User: How does a nanobody grip a surface where greasy side chains sit among charges and backbone polar groups that need partners when buried? The target is a cyanophage baseplate Pam3 plug gp18 domain-containing protein.

Target sequence: MIRIEFDPTNYNQLFSVILDSVEYMFHLSWNNSLSKRGFRESGWELTIYDPVLFDINDFLNSGEAQYDALIQGATKLMPNTQILNNSYFTKLPTGVLFCGDRSPEKGLSDEEYYIGLDNFGVGKRFDLYYTTREEALSL

Starting nanobody: DVQLVESGGGVVQPGGSLRLSCVASGYTSLILLMGWYRQAPGKEREKVAHINMFGDTDYADSAKGRFTISRDESKNTVYLQMNSLRPEDTAAYYCRAYNIVTERDYWGQGTLVTVSS

Predicted structure:
């Protein structure tokens, strides 16, 4: 299992990551939405791009989605939930990308069991992990 | 904390079948790995089968072709279907869940399986 490094103080960031020996471009951003149940609500979102097709200058200038480079659209990060729709998108790695709970003793209430601005990243309750499909079957 | 409760053990004749169940509670929606282990009197605990969140399975050689591990995602339940049971299968059977993030093992208290004529 690997931990994916990112800057928890940067609420709109781009970084490369290698999963299963394949490079991906991650766009990790905070969406300040006021949505309710069944709709988008405030939280971290991850968008996954093909780094070969991704135009960083166009992205920085427009802020718009890079449709030609898009592998998976903005996905809200939820605790202990698979992020990858790898049954739909064939370019995705086959393992599990998820936000792992490092402190399960802290509670499961809706207010406490969400990935917010102050509890995500290194040394925090939730962090971003990837494990291969094979690792998820052995010890 | 994750809590595991096994059920379905009992006494059965050789060649018979049993279905073990393990209900997991007090955990989050994502369990990457669950499995069944067994310990016969005077022996070390051994793996019987693993299942991951994708439905991939792994069996000990002694279980292949006779035992089937499965999961019900909606009920957080893992099953072990045991067919063609032999006296050598007599053991306490334990459910295991592994948290890869905290590196913690969770074990049930076990369910007893006795295969005898």
């Amino acid at each position: 299992m690997i931990r994916i490094e990112f800057d928890p103080t940067n609420y709109n960031q781009l970084f490369s990551v290698i999963l299963d020996s394949v490079e991906y471009m991650f766009h990790l951003s905070w969406n300040n939405s006021l949505s309710k149940r069944g709709f988008r609500e405030s939280g971290w979102e991850l968008t996954i791009y093909d780094p070969v097709l991704f135009d960083i200058n166009d992205f920085l200038n427009s802020g718009e989605a890079q449709y030609d480079a898009l592998i998976q659209g903005a996905t809200k990060l939820m605790p202990n939930t698979q992020i990858l729709n790898n049954s739909y998108f064939t370019k995705l790695p086959t393992g599990v990308l998820f936000c792992g709970d490092r402190s399960p003793e802290k509670g499961l209430s809706d207010e406490e069991y969400y990935i917010g601005l102050d509890n995500f990243g290194v040394g925090k309750r939730f962090d971003l992990y990837y494990t291969t499909r094979e690792e998820a079957l052995s010890l | 904390d994750v809590q595991l409760v096994e059920s379905g053990g009992g006494v059965v004749q050789p060649g018979g079948s049993l279905r073990l169940s393990c209900v997991a509670s007090g955990y989050t929606s994502l369990i990457l790995l669950m499995g069944w282990y067994r310990q016969a009197p005077g022996k070390e605990r051994e793996k019987v089968a693993h299942i991951n969140m994708f439905g991939d399975t792994d069996y000990a050689d002694s279980a292949k072709g006779r035992f089937t591990i499965s999961r019900d995602e909606s009920k957080n339940t893992v099953y072990l279907q045991m067919n063609s049971l032999r006296p050598e299968d007599t053991a306490a059977y334990y459910c295991r869940a592994y948290n890869i993030v905290t590196e913690r093992d969770y074990w049930g208290q076990g369910t007893l399986v006795t295969v005898s004529s």

Model: By matching shape and chemistry patch by patch. Every structure and binding outcome here is a computed prediction, not a measurement. Numbering runs sequentially along each chain, with no antibody scheme. Edits always refer to the binder and are made on the running best.

User: After F54R, how well does this binder bind?

Model: Probably less well. In CDR2, Phe54 lies against target Gly95, Val96 and Arg133. Arginine keeps the Val96 contact and hydrogen-bonds to target Asn86 and the Thr94 backbone, but its positive charge near Arg133 may outweigh those gains.

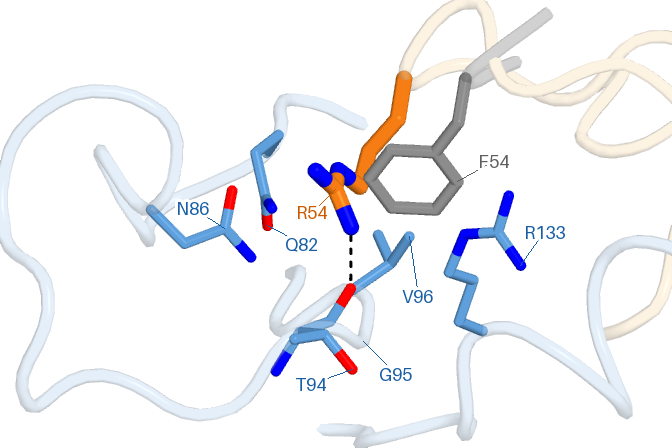
F54R near target Asn86, Val96 and Arg133, with the old side chain gray, the new one orange and target residues blue. The close-ups each come from a single predicted structure, whose polar contacts are dashed; the text follows the consensus of the predictions, so the two can differ.

User: Before I order S29F, does it hurt binding?

Model: Yes, predicted binding suffers badly. Ser29 in CDR1 only grazes target Asn80, and with phenylalanine no reliable complex emerges. The ring may be too bulky here.

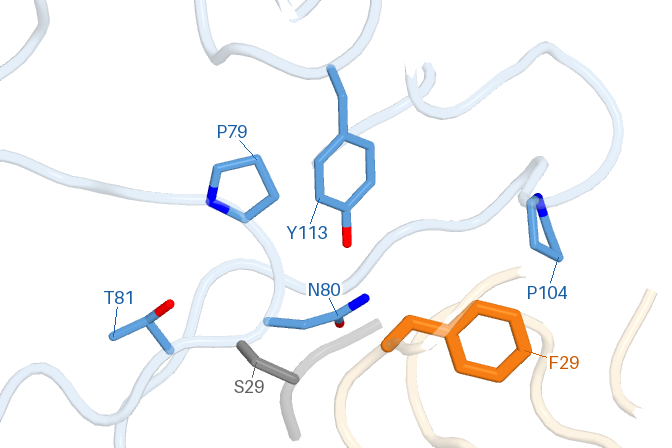
S29F overlaid on the earlier pose, near target Pro79, Asn80 and Thr81.

User: Would swapping in N52D and F54Y improve the hit?

Model: No, it is a large predicted setback, with no dependable pose. In CDR2, Asn52 hydrogen-bonds to the target Arg133 backbone. Aspartate cannot donate such a bond, though the hydroxyl added at 54 could also be responsible.

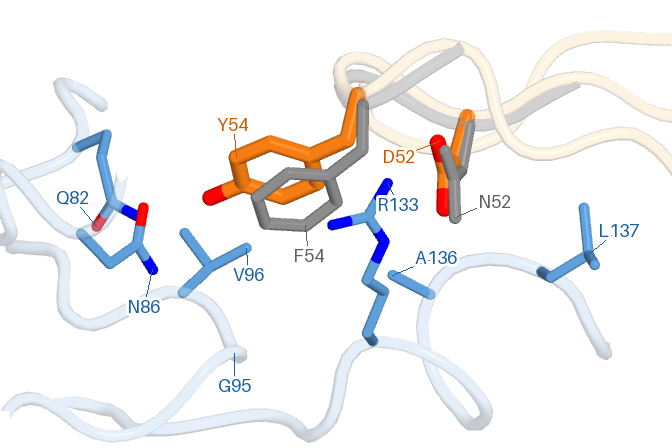
N52D and F54Y overlaid on the earlier pose, near target Val96, Arg133 and Leu137.

User: If the running best acquires L33M, which way does binding move?

Model: Downward, by prediction. Leu33 in CDR1 rests against target Leu137 and Leu139, while methionine merely brushes Ala136 and Leu139. Binder Asp56 also stops packing on target Arg133, so the flexible side chain may unsettle the wider fit.

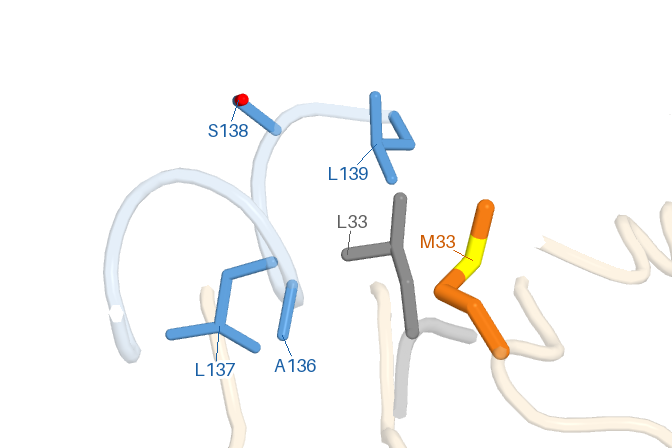
L33M beside target Ala136, Leu137 and Leu139.

User: Tighter or looser after D58E, Y98F and N99L?

Model: Much looser in the prediction, which finds no convincing pose. Binder Asp58 touches target Leu137, binder Tyr98 in CDR3 touches target Leu139, and binder Asn99 has no lasting contact. The three effects cannot be separated.

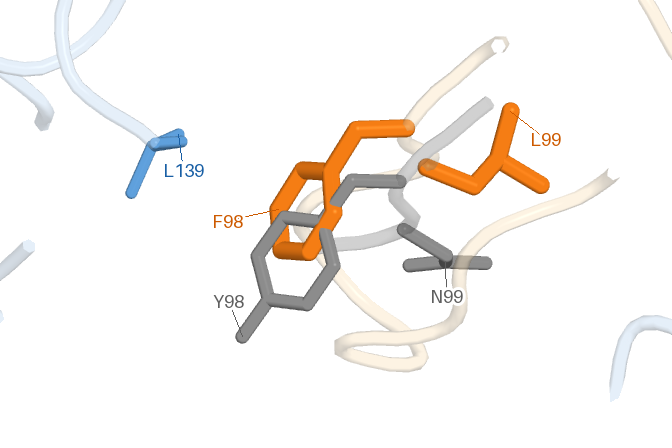
Y98F and N99L near target Leu139.

User: Do F54M and V101Y push affinity up or down?

Model: Sharply down, as modelled, and the placement becomes uncertain. Val101 in CDR3 nestles among target Phe98, Gly100, Arg102 and Tyr129. Tyrosine may overfill that space, although losing the binder's Phe54 ring could contribute.

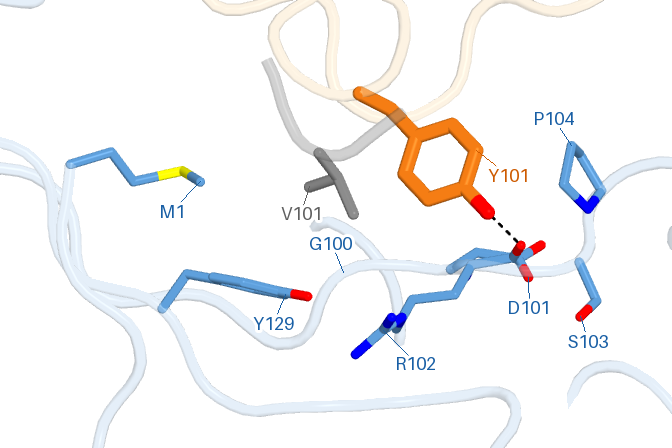
V101Y near target Gly100, Arg102 and Tyr129.

User: How well does it bind after T57P?

Model: Probably less well. Thr57 in CDR2 skims target Leu137, and proline makes no steady contact. Binder Leu32, Asp56 and Asp58 lose packing on target Phe98, Arg133 and Leu137 respectively, suggesting that proline's rigid backbone shifts the fit.

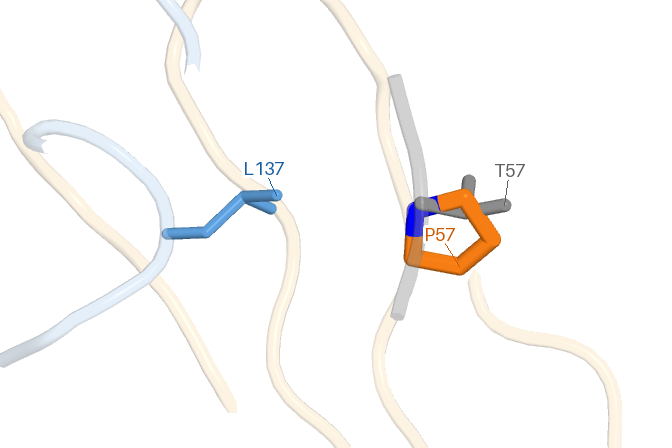
T57P beside target Leu137.

User: Would ordering L32W, D58M and I100V cost me binding?

Model: Yes, the expected loss is large, and no trustworthy pose remains. Binder Leu32 contacts target Val96 and Phe98, Asp58 meets target Leu137, and Ile100 meets target Met1. Crowding by tryptophan is plausible, but all three positions change shape.

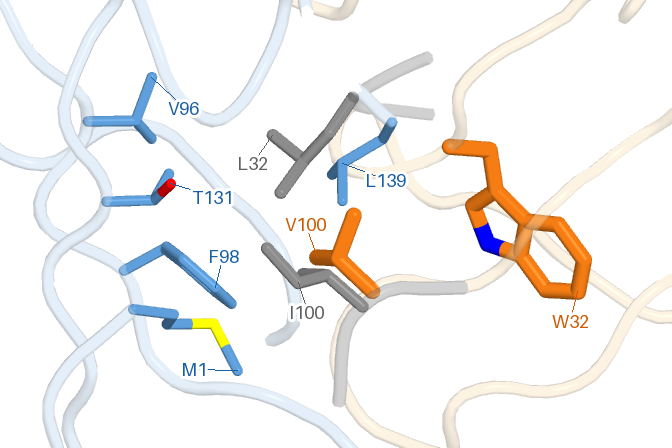
L32W and I100V near target Met1, Val96 and Phe98.

User: Is the variant with D56V, I100R and V101E an improvement?

Model: No, it is predicted to be far worse, without a credible pose. Valine cannot keep binder Asp56's salt bridge to target Arg133, and two greasy CDR3 contacts become charged. Any of these could be costly.

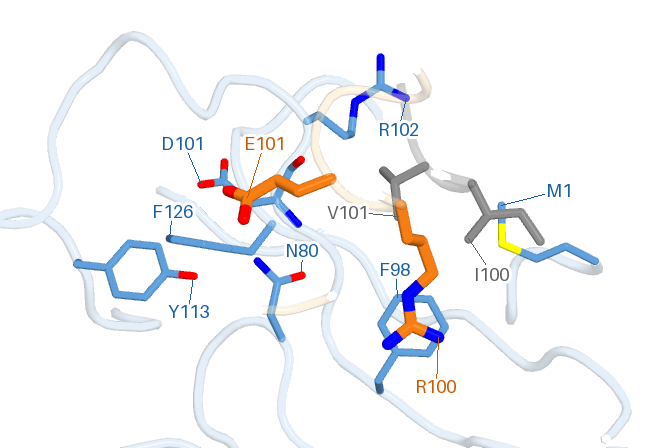
I100R and V101E overlaid on the earlier pose, near target Met1, Phe98 and Asp101.

User: Suppose the running best acquires I31Q. Where does binding go?

Model: Upward, most likely. Ile31 in CDR1 has no steady partner, whereas Gln31 hydrogen-bonds through its backbone to target Asn80, bonds to the target Asp101 backbone and packs against that residue. Its amide seems to suit this polar spot. Nearby packing reshuffles, with binder Ile100 reaching target Phe98 as binder Leu32 leaves it. I31Q carries forward.

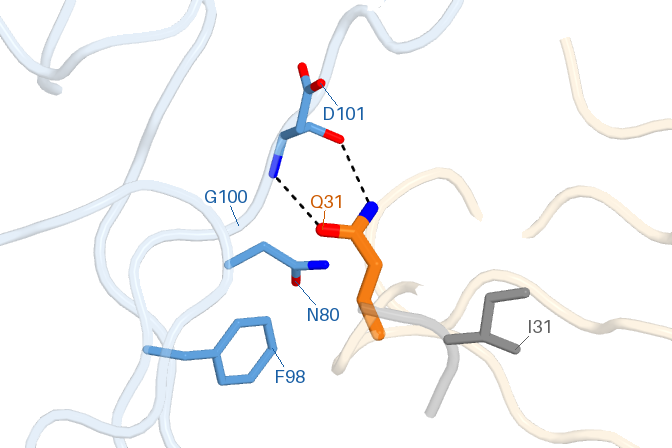
I31Q, with the two binders superimposed, near target Asn80, Phe98 and Asp101.

User: Tighter or looser with L30G and T102G?

Model: Looser, the prediction says. Binder Leu30 covers target Asn80, Thr81, Val96 and Phe98, and binder Thr102 lies against target Arg102 and Pro104. The glycines give up nearly all that contact and may also make both loops floppier.

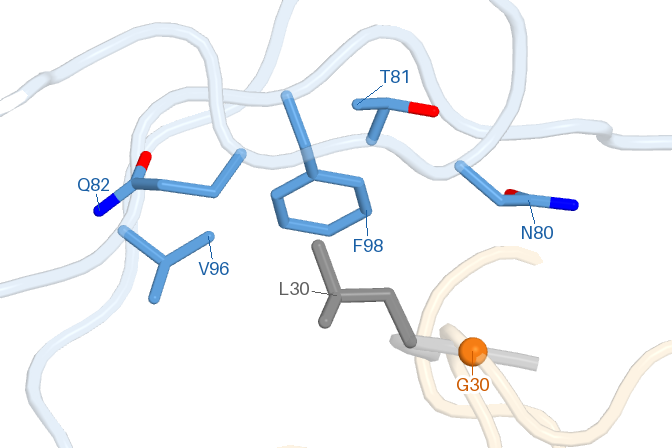
L30G near target Asn80, Thr81, Val96 and Phe98.

User: What is your view of N52L with R104M: affinity up or down?

Model: Up, as computed. Leu52 gives up the hydrogen bond to the target Arg133 backbone but still lies against target Ala136 and Leu137, a nonpolar helix face that may suit leucine. Binder Met104 forfeits a salt bridge to target Glu105, and binder Leu30 loses packing. The contacts do not clearly explain the gain, but both edits carry forward.

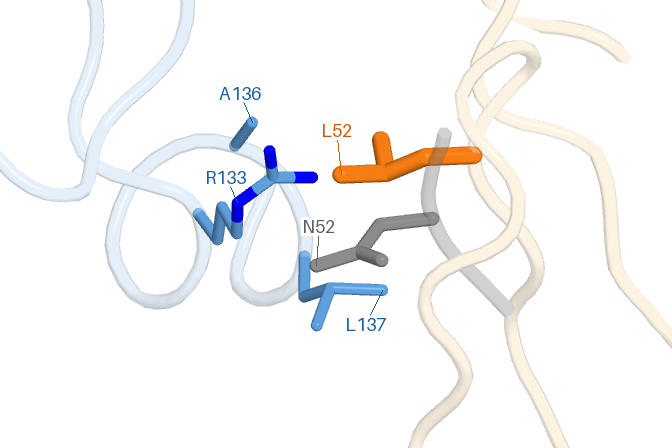
N52L against target Arg133, Ala136 and Leu137.

User: After L33M and D56N together, how well does it bind?

Model: Probably far less well. Met33 again makes only glancing contact. Neutral Asn56 hydrogen-bonds to target Arg133, but loses the salt bridge and the contact with target Leu137. Methionine is already unfavorable alone, so the cost of removing the charge is uncertain.

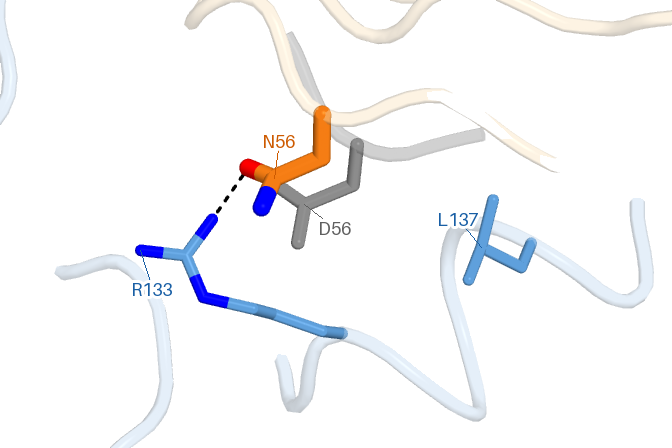
D56N beside target Arg133 and Leu137.

User: Before T28W, L33V and M104R go on the order sheet, do they hurt?

Model: No, together they are predicted to help. Trp28 grazes target Asn80 where threonine grazed Leu108, Val33 trades packing on target Leu137 and Leu139 for a light touch on Ala136, and the restored binder Arg104 has no steady partner. The benefit may be indirect, since binder Leu30 regains packing on target Asn80 and Thr81 and adds a backbone hydrogen bond to Asn80. All three carry forward, with none individually credited.

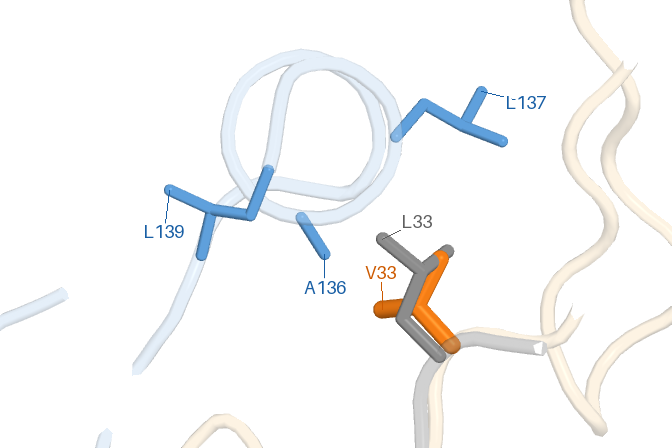
L33V near target Ala136, Leu137 and Leu139.

User: Would switching to L30I and R96I improve things?

Model: No, the predicted setback is large. Ile30 preserves leucine's contacts, while binder Ile96 loses arginine's hydrogen bond to the backbone of Leu139, the target's last residue. That makes R96I the likelier cause, though it is not tested alone.

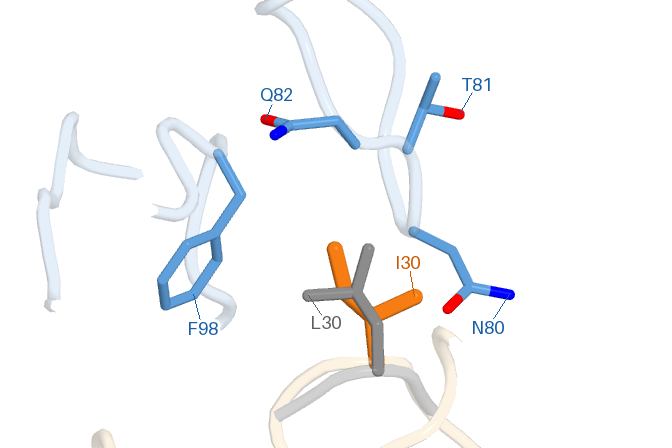
L30I among target Asn80, Thr81 and Phe98.

User: Which direction would binding take with D56W and T102W?

Model: Steeply downward, most likely. Trp56 spreads across target Gly95, Val96, Thr132 and Arg133, and binder Trp102 adds a hydrogen bond to the target Asp101 backbone. However, the Arg133 salt bridge disappears, as does binder Leu30's bond to target Asn80. Extra surface apparently fails to replace those pairings.

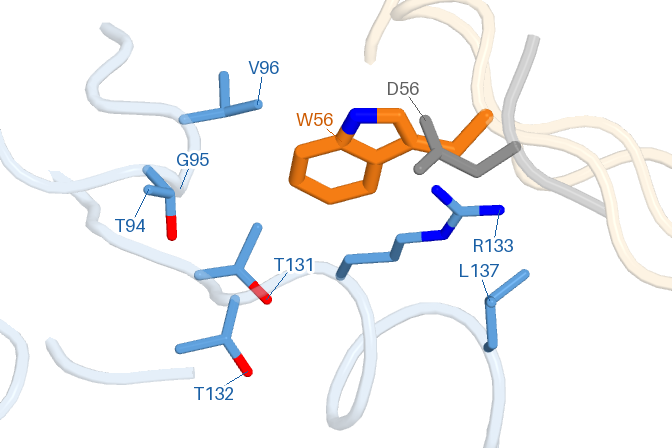
D56W near target Gly95, Val96, Thr132 and Arg133.

User: Tighter or looser after Q31I, L52N and Y98F?

Model: Much looser, as modelled. Ile31 packs on target Asn80 and Phe98 but cannot bond to the Asp101 backbone. Asn52 recovers its bond to the target Arg133 backbone, and binder Phe98 still touches target Leu139. Binder Leu30 loses its bond to target Asn80. The drop is consistent with undoing edits from earlier gains, though the missing hydroxyl may matter too.

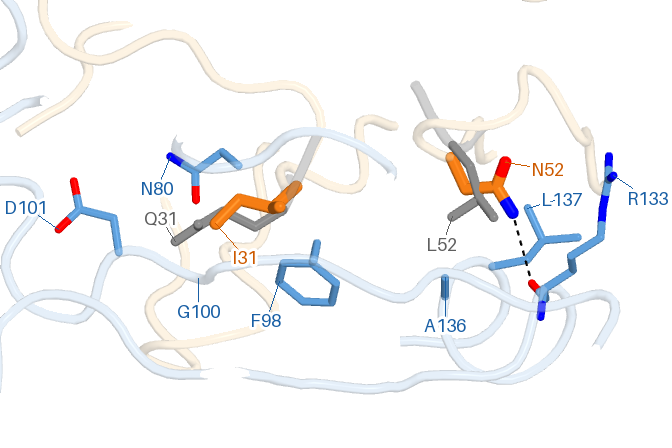
Q31I and L52N near target Asn80, Asp101, Arg133 and Leu137.

User: Do L30V, I100R and V101L raise or lower affinity?

Model: They lower predicted affinity greatly. Val30 still contacts target Asn80 and Phe98. Binder Arg100 abandons target Met1, Phe98 and Leu139 for bonds to the Glu135 and Ser138 backbones, and binder Leu101 loses target Phe98 and Arg102. Binder Gln31 and His50 also lose their hydrogen bonds, suggesting that disturbing CDR3's greasy contacts affects the other loops.

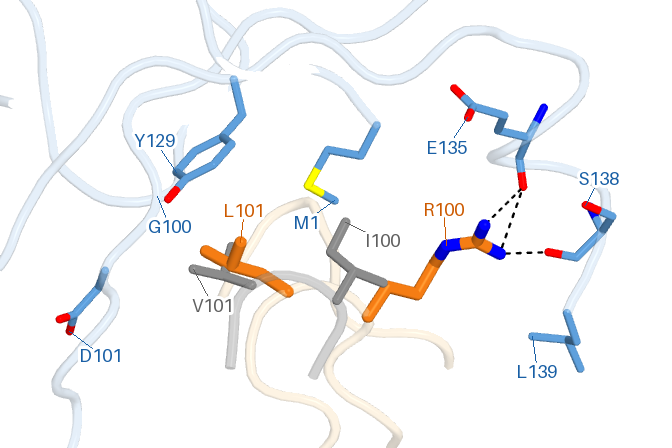
I100R and V101L near target Met1, Tyr129, Glu135 and Leu139.

User: Which design is best overall, and what does this target want?

Model: The best carries T28W, I31Q, L33V and N52L. It is predicted to bind far better than the start, with a confidently modelled interface.

Final sequence: DVQLVESGGGVVQPGGSLRLSCVASGYWSLQLVMGWYRQAPGKEREKVAHILMFGDTDYADSAKGRFTISRDESKNTVYLQMNSLRPEDTAAYYCRAYNIVTERDYWGQGTLVTVSS

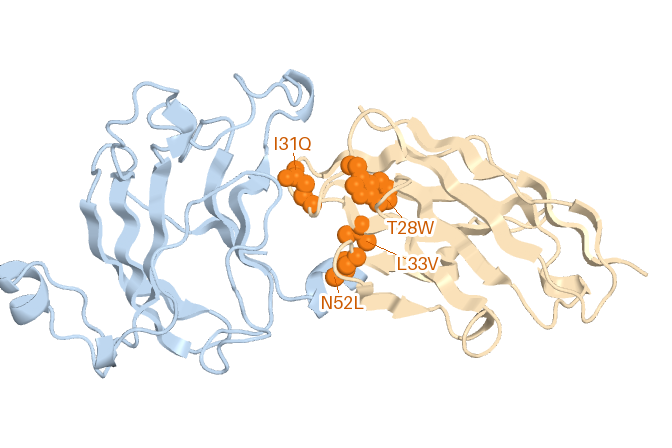
The final complex, with the target pale blue, the binder pale orange and side chains that differ from the start as orange spheres.

The predictions favor compact aliphatic side chains around target Phe98: binder Leu30, Ile100 and Val101. They favor binder Leu52 against target Ala136 and Leu137, Phe54 over target Val96, and Tyr98 against target Leu139.

Around that packing, they favor well-placed polar partners. Binder Gln31 bonds to the target Asp101 backbone, Leu30's backbone to target Asn80, and His50 and Arg96 to the target Leu137 and Leu139 backbones. The binder's negative Asp56 pairs with target Arg133. Gln31 has the cleanest support for a gain, since the other retained edits come in groups.

Single edits argue against binder arginine at 54, phenylalanine at 29, methionine at 33 and proline at 57. Less directly, the predictions disfavor removing the binder's charges at 56 or 96, cutting 30 and 102 down to glycine, and putting charge or extra bulk at 100 and 101.